Fitting an antibody to the acidic face of a DUF1292 protein

A tryptophan stands among aspartates and glutamates on a helix of the target, a DUF1292 domain-containing protein from Paenibacillaceae. Nearby lies a loop bearing arginine and lysine.

The target sequence is MNITIRNAQLEQVPEPERGYIGKVELVVEGHAEPYEVTLFTKRGKEWDYSLHFLNEPGKEEEILALETLISEDDDMFDRIIDAVWDFYEANEEQSASE

The starting antibody Fv is VH: QVQLQESGPGLVKPSETLSLTCTVSGFSFNLYYYHWVRQAPGKGLEWLGVIFSDGSPKYNTPFTSRLTISVDTSKNQFSLKLSSVTAADTAVYYCARGSRSSPAHWGQGTLVTVSS VL: EIVLTQSPDFQSVTPKEKVTITCRASQSLTYNLHWYQQKPDQSPKLLIKHVSTLASGIPSRFSGSGSGTDFTLTINSLEAEDAATYYCQQGKGGLLTFGQGTKLEIK

Folding the sequences together gives this model.
């Protein structure tokens, strides 16, 4: 399964919930529609996630296969998390230079 | 730009404890993983361990009995202590910031020589 | 422990040629394979993360590919400044290992 990370975002959640919400766009070669993974962490160590079609509904069998990969393969999940931190680091660098 | 700088004694006697500090000049010290990696003269890279900014370390198996990694978030620092050193611990020591699985931004390294 | 074995250990190369370095893992990896460049007397520099993603600021002549246990770093049209030692690295389960390194020298 060939997966491209197309976009990533991270925002800080205000009180009272606090923490961070990340959103990562995935394109899977041969799948009908792109995806979004929504991620949540309080302290950046443990993450919860949910997987959705980005815009239009695609094929159920395709999103189930992707969810199985993400839930069972720590390497894939770490790659998704790293994309979120790449965005955070880039935003931090921009703030420092302004 | 994040900057990492190793500091500590360049010479340590055998059987003593090697102690290094990495000072991180950057913004979000929290939320990142901090690694120690060493390189013996003329040799390859050897990962020692990692610590998350909450103080939770993980060590390479051969070092679990001798290695302590810790953080001081109030000073934007993390530290390495390696006990009972021998000449085999002579190396350039690098600190780095990154993810759990890969160091991304590296310090310039500091040579520590273990000699009588 | 996951052992990474690089090939070759050493290669003398001509500028503008295509160079291929391989890394074989003792266990299957999905995306947790990264590449570093280390020039003499310098710290390592991240080149490629997660098999094929170029790190920020890395020239497009560098590329990575592979899956399972077999991974490749490719330099398309080698430049003199690319003379360095190259390392692959895996971090599965948060326990990192490096390959033994591949030294490239310019002919």
């Amino acid at each position: 399964m060939n997966i491209t990370i197309r976009n990533a975002q991270l925002e800080q959640v205000p009180e009272p919930e606090r923490g961070y919400i990340g959103k990562v766009e995935l394109v899977v070669e041969g799948h009908a529609e792109p995806y979004e993974v929504t991620l949540f962490t309080k302290r950046g160590k443990e993450w919860d996630y949910s997987l959705h079609f980005l815009n239009e509904p695609g094929k159920e069998e395709e999103i189930l296969a992707l969810e199985t990969l993400i839930s069972e393969d720590d390497d894939m999940f770490d790659r998704i998390i790293d994309a979120v931190w790449d965005f955070y680091e880039a935003n931090e660098e921009q703030s420092a230079s302004e | 730009q994040v900057q990492l700088q190793e500091s500590g004694p360049g010479l340590v006697k055998p059987s003593e404890t090697l102690s290094l500090t990495c000072t991180v000049s950057g913004f979000s010290f929290n939320l990142y993983y901090y690694h120690w990696v060493r390189q013996a003269p003329g040799k390859g890279l050897e990962w020692l361990g990692v610590i998350f900014s909450d103080g939770s370390p993980k060590y390479n198996t051969p070092f679990t009995s001798r290695l302590t990694i810790s953080v001081d978030t109030s000073k934007n620092q993390f530290s390495l202590k390696l006990s009972s050193v021998t000449a085999a611990d002579t190396a350039v020591y690098y600190c780095a910031r990154g993810s759990r699985s890969s160091p991304a931004h590296w310090g310039q390294g500091t040579l520590v020589t273990v000699s009588s | 422990e996951i052992v990474l074995t690089q090939s070759p250990d050493f290669q003398s190369v001509t500028p503008k040629e295509k160079v291929t370095i391989t890394c074989r893992a003792s266990q299957s990896l999905t995306y947790n394979l990264h590449w570093y460049q280390q020039k003499p007397d310098q710290s390592p520099k991240l080149l490629i993360k997660h098999v094929s993603t170029l790190a920020s600021g890395i020239p497009s002549r560098f590329s990575g590919s592979g899956s399972g246990t077999d991974f490749t770093l490719t330099i398309n049209s080698l430049e003199a400044e690319d003379a360095a030692t190259y390392y692959c690295q895996q971090g599965k389960g948060g326990l990192l290992t490096f390959g033994q390194g591949t030294k490239l020298e310019i002919k």

Every statement about binding here comes from computed structures, and neither structures nor outcomes are measured. HC and LC mark the antibody's heavy and light chains, and residues without a chain label belong to the target. Numbering is sequential along each chain.

With the starting design as the running best, does HC L31V+Y33G+S102G+H105A weaken binding? Yes, predicted binding falls sharply. HC L31 originally nestles against Y20, W85 and Y88, while HC H105 hydrogen-bonds to E89. Shrinking them may remove that support, but the variant cannot be placed reliably.

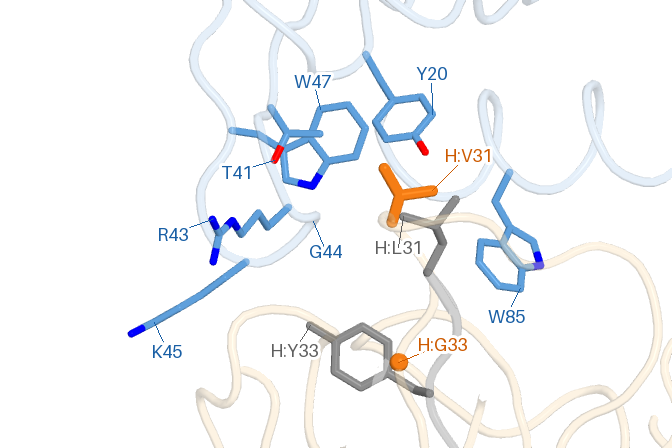
HC L31V+Y33G is shown near target Y20, K45 and W85, with old side chains gray, new ones orange and target residues blue. Dashes in these pictures mark polar contacts in a single prediction; the text goes by what most predictions agree on, which may be fewer bonds.

Is HC S99N + LC H50R an upgrade or a downgrade? A large predicted downgrade. Both original residues hydrogen-bond to D82. Longer replacements may not fit there, though no dependable pose emerges to show it.

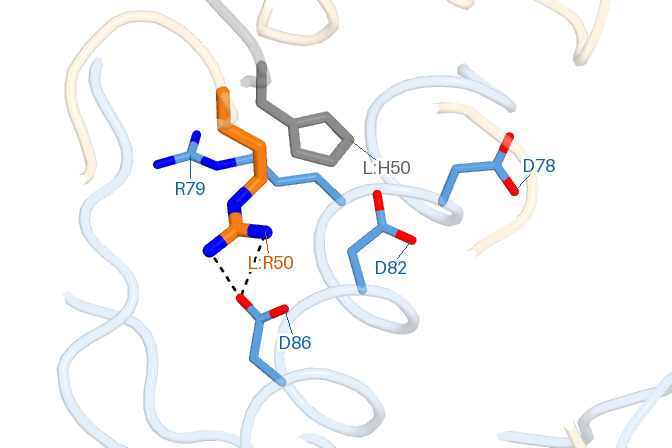
LC H50R is shown with target D78, R79, D82 and D86.

Does LC L29I make the association less stable? Yes, the modelled association is less stable. Either side chain only grazes D75, but neighboring LC T30 loses D73 and trades its backbone hydrogen bond to D75 for a side-chain one. Branching close to the backbone may nudge the loop.

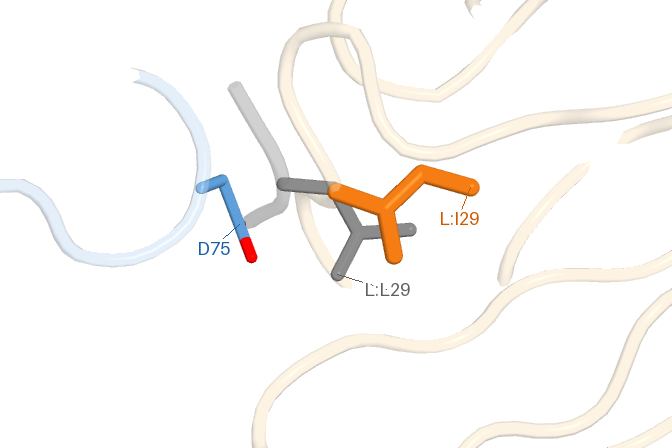
LC L29I is shown beside target D75.

Will HC S102Y let the binder engage the target more strongly? Yes, predicted engagement is stronger, and this becomes the running best. Tyrosine only brushes D82 and D86, so the benefit may be indirect. LC K92 gains a salt bridge to D75 and LC Y31 a hydrogen bond to the I3 backbone, although LC T30 loses its backbone bond to D75.

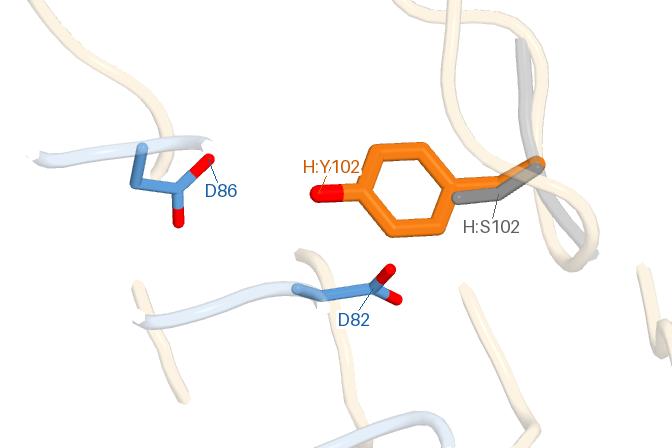
HC S102Y is shown with target D82 and D86.

Does LC A55E+G93K weaken binding? No, it strengthens predicted binding, and both changes carry forward. Where glycine offered almost nothing, LC K93 forms a salt bridge with D74, and LC T30 regains its backbone bond to D75. LC E55 makes no lasting contact, so lysine is the likelier contributor, though neither is tested alone.

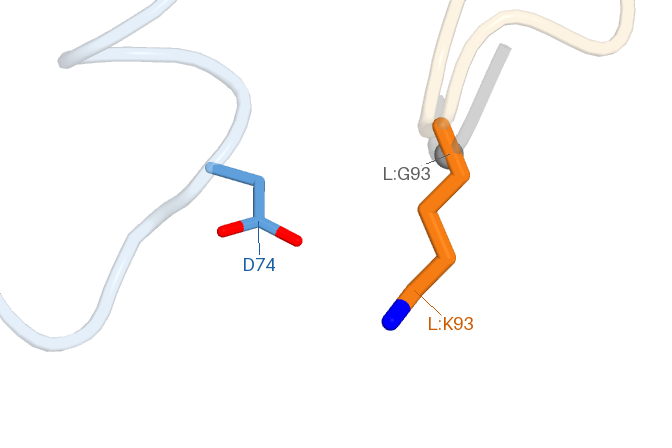
LC G93K is shown beside target D74.

Is HC R100H an upgrade or a downgrade? A computed downgrade. The salt bridge from this CDR-H3 position to D78 becomes a hydrogen bond. Shorter, mostly neutral histidine probably suits the carboxylate less well, even though HC S101 gains a bond to D82.

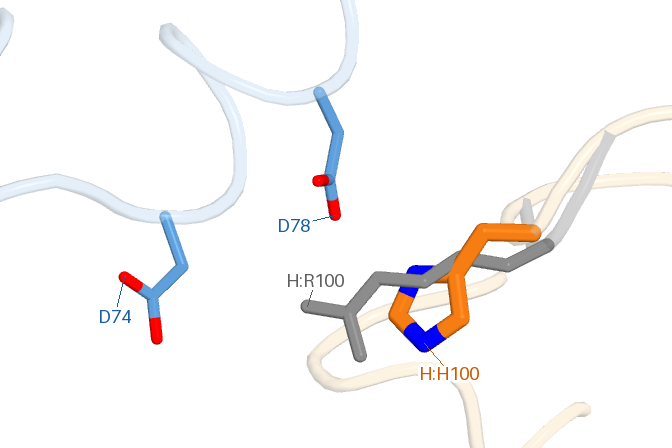
HC R100H is shown with target D74 and D78.

Does HC Y32R+S99W+R100K+Y102R make the association less stable? Yes, far less stable in the prediction. The new arginines pair with E89, E92, D82 and D86, and lysine keeps the bridge to D78. However, HC Y32's contact with Y88 and HC S99's hydrogen bond to D82 disappear. Added charge apparently cannot replace a close fit.

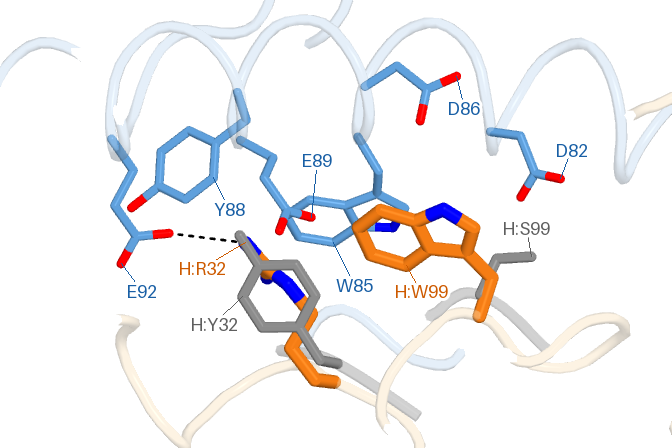
HC Y32R+S99W is shown with target D82, W85, Y88, E89 and E92.

Will HC Y32S + LC Y31L give stronger engagement? No, it is expected to be much weaker. Serine bonds to W85 but gives up Y88 and E92, while leucine keeps R79 but loses M76 and the I3 backbone. Both smaller residues seem to lack tyrosine's reach.

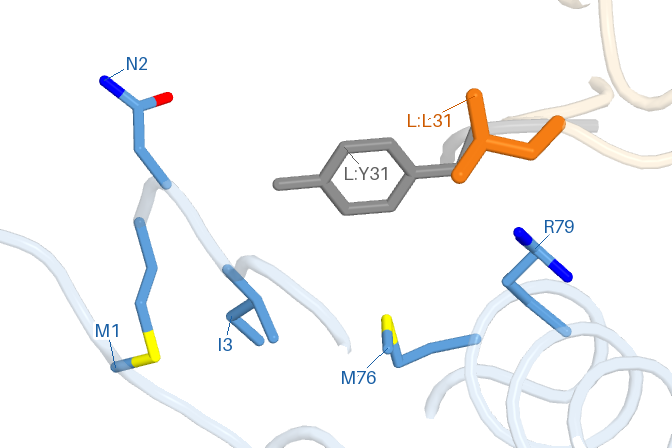
LC Y31L is shown with target I3, M76 and R79.

Does LC T30V+Y31F weaken binding? Yes, predicted binding drops steeply. These CDR-L1 changes roughly preserve shape but remove the hydroxyls that bond to D73 and the I3 backbone. LC K92 also loses its salt bridge to D75. Much of the packing survives, which suggests that polar contacts matter here.

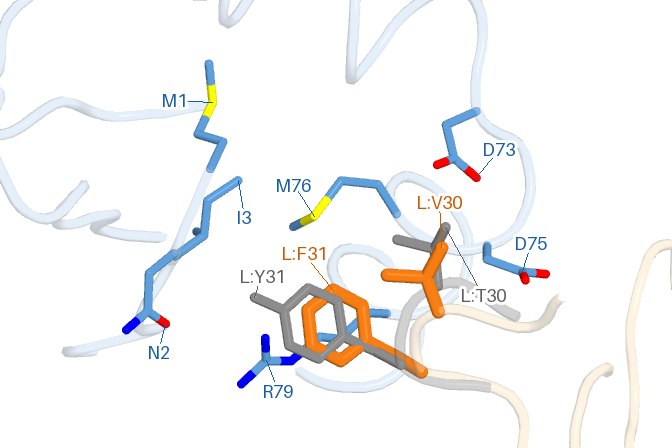
LC T30V+Y31F is shown with target I3, D73, D75, M76 and R79.

Is HC F27R+F52S + LC T30Y+K92I an upgrade or a downgrade? A major downgrade, as modelled. HC R27 gains a salt bridge to E92, but HC S52 no longer covers G44 and K45, LC Y30 loses D73, and LC I92 has no charge to offer D75. Any of these losses could contribute.

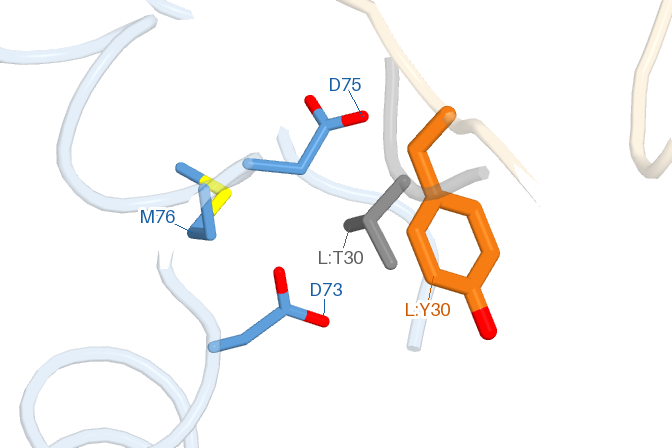
LC T30Y is shown with target D73, D75 and M76.

Does HC L31S+H105V + LC N32R+K92H destabilize the association? Yes, computed stability is far lower. The changes replace the leucine lying against Y20, W85 and Y88, along with polar partners of E89 and D75. The resulting pose is too uncertain to reveal the cause.

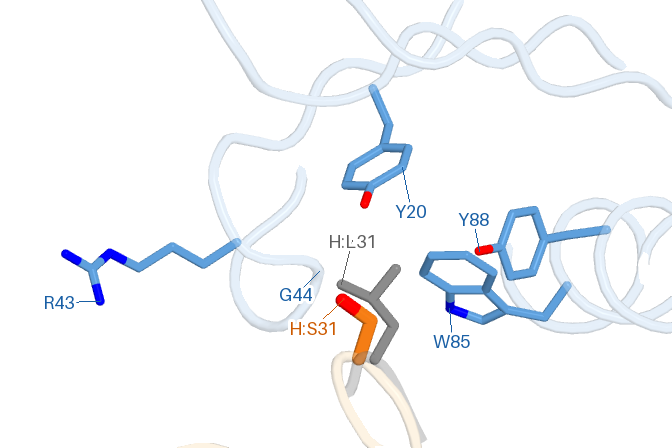
HC L31S is laid onto the earlier design's pose near target Y20, W85 and Y88.

Will HC Y32F+S56T let the binder engage more strongly? No, predicted strength is about the same, and the running best stays. Phenylalanine keeps Y88 while dropping the hydrogen bond to E92, and threonine still bonds to K45. The ring at HC 32 may matter more than its hydroxyl, though new packing elsewhere could mask a loss.

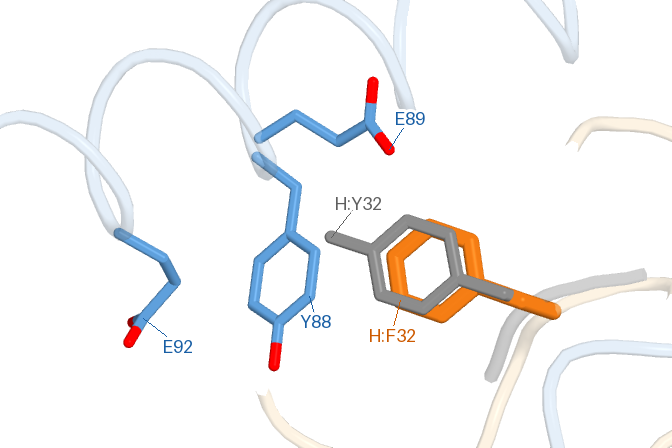
HC Y32F is shown with target Y88, E89 and E92.

Does HC L31F+Y102S weaken binding? Yes, by a wide predicted margin. Phenylalanine keeps Y20 and W85 but exchanges Y88 for R43 and G44. Restoring serine undoes an earlier gain, and LC K92's bridge to D75 goes too, so the larger residue at HC 31 cannot take all the blame.

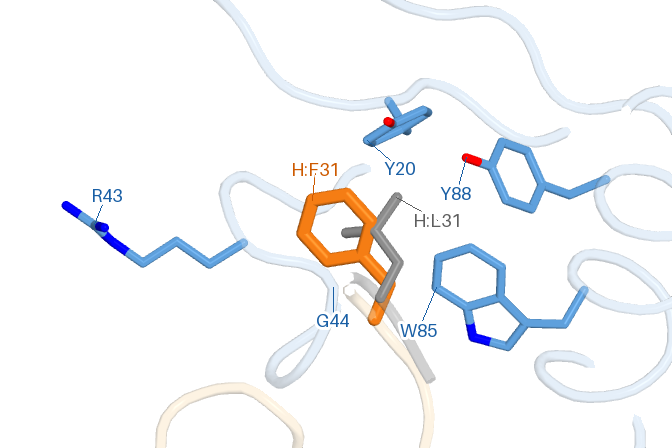
HC L31F is shown with target Y20, R43, G44, W85 and Y88.

Is HC Y32V+F52E+S56D+Y102K an upgrade or a downgrade? A steep predicted downgrade. HC D56 forms a salt bridge with K45, and HC K102 pairs with D82 and D86. Yet the rings resting on Y88 and on G44 and K45 are gone, and HC L31 leaves W85. Lost packing plausibly outweighs the new charge pairs.

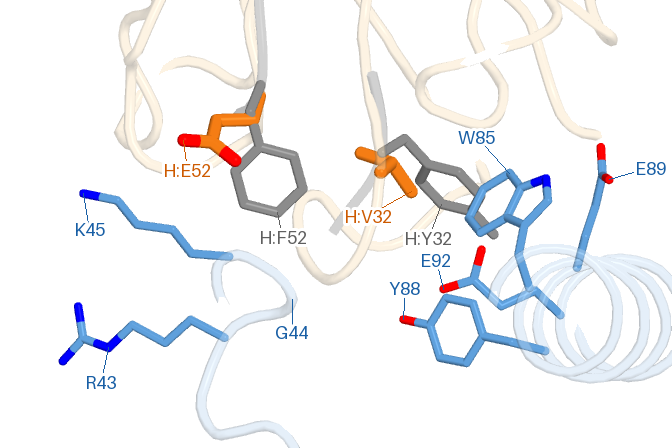
HC Y32V+F52E is shown with target G44, K45, W85 and Y88.

Does HC F52Y+S56D+P57A + LC L96F make the association less stable? No, the modelled association becomes more stable, and this is now the running best. HC Y52 keeps a ring against the target's basic loop and adds a hydrogen bond to the R43 backbone. HC D56 turns a hydrogen bond with K45 into a salt bridge. HC A57 and LC F96 have no consistent target contact, but may share the credit indirectly.

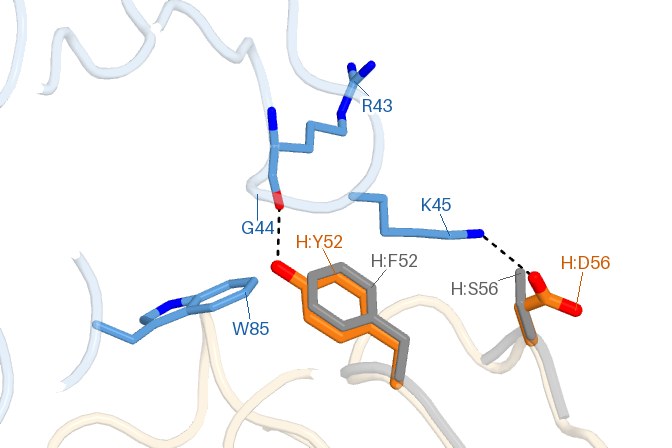
HC F52Y+S56D is shown with target R43, G44, K45 and W85.

Will HC D54R+R100W give stronger engagement? No, computed engagement is much weaker. Tryptophan lies against W47 and I81 but offers D78 only a hydrogen bond in place of a salt bridge. HC R54 reaches R43, while K45 loses its bridges to HC 54 and HC 56. Charge matching probably suffers in both regions.

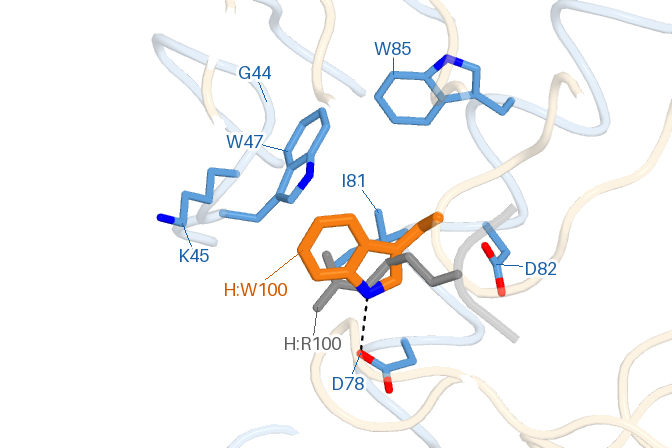
HC R100W is shown with target K45, W47, D78 and I81.

Does HC D56W+S99W+S101H + LC K93Q weaken binding? Yes, greatly, according to the prediction. HC W56 forfeits the K45 salt bridge, and HC W99 and HC H101 abandon D82 for other partners. LC K93 only skims D74 in the running best, so the heavy-chain losses seem the likelier cause.

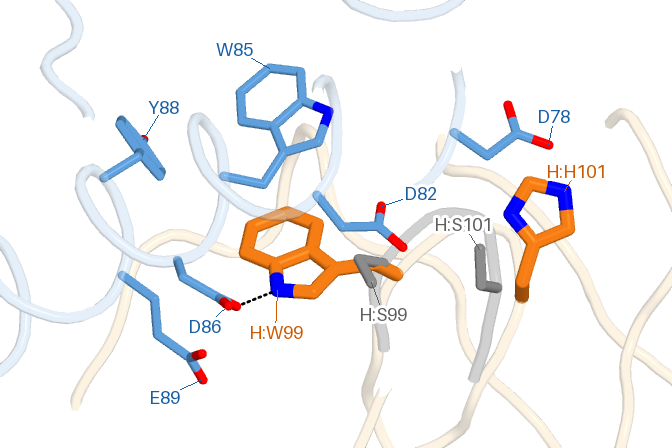
HC S99W+S101H is shown with target D78, D82, W85 and D86.

Is HC Y52T+S99D an upgrade or a downgrade? A large computed downgrade. Threonine keeps K45 but loses R43 and G44. Aspartate replaces serine's hydrogen bond to D82 with a negative charge close to D82, D86 and E89, where repulsion is likely.

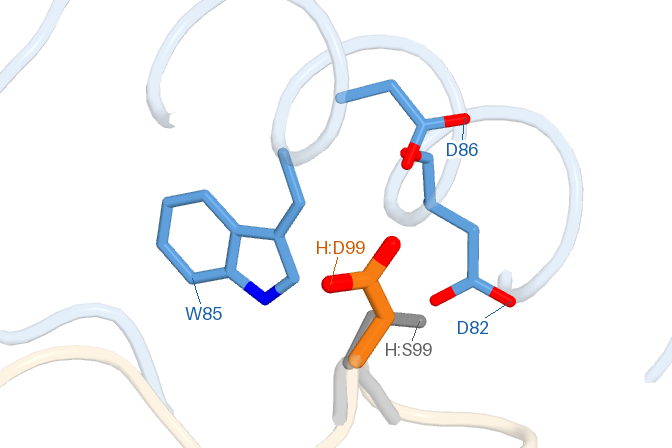
HC S99D is shown with target D82, W85 and D86.

The best design overall carries HC F52Y+S56D+P57A+S102Y + LC A55E+G93K+L96F. It has a confidently modelled interface and is predicted to bind far better than the start.

Its sequence is VH: QVQLQESGPGLVKPSETLSLTCTVSGFSFNLYYYHWVRQAPGKGLEWLGVIYSDGDAKYNTPFTSRLTISVDTSKNQFSLKLSSVTAADTAVYYCARGSRSYPAHWGQGTLVTVSS VL: EIVLTQSPDFQSVTPKEKVTITCRASQSLTYNLHWYQQKPDQSPKLLIKHVSTLESGIPSRFSGSGSGTDFTLTINSLEAEDAATYYCQQGKKGLFTFGQGTKLEIK

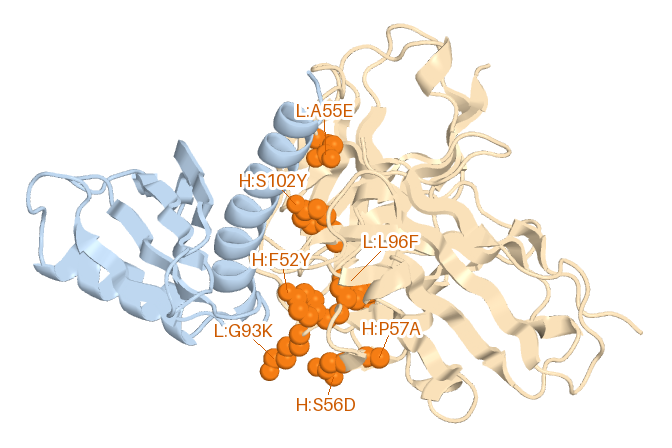
The whole complex is shown with the target pale blue, the binder pale orange and side chains that differ from the start as orange spheres.

So what does this target want? Along its acidic face, the predictions favor well-placed positive charges: HC R100 at D78, HC R97 at E89, LC K49 at D86 and LC K92 at D75. Between them belong hydrogen-bonding groups, with HC S99, HC S101 and LC H50 around D82, and LC T30 and LC N32 at D73 and D75. Tyrosine is favored at HC 102, where it ends up touching D82 and bonding to D86, and at LC 31, against M76 and R79.

Around W85 and Y88, the predictions favor leucine at HC 31 and an aromatic ring at HC 32. At the basic loop they favor tyrosine at HC 52, with aspartates at HC 54 and HC 56 to meet K45.

They argue against bulk or negative charge at HC 99, replacing HC R100, stripping the CDR-L1 hydroxyls, and trading well-seated rings for extra salt bridges. Most of these preferences come from grouped changes, so they are firmer as a pattern than at any single position.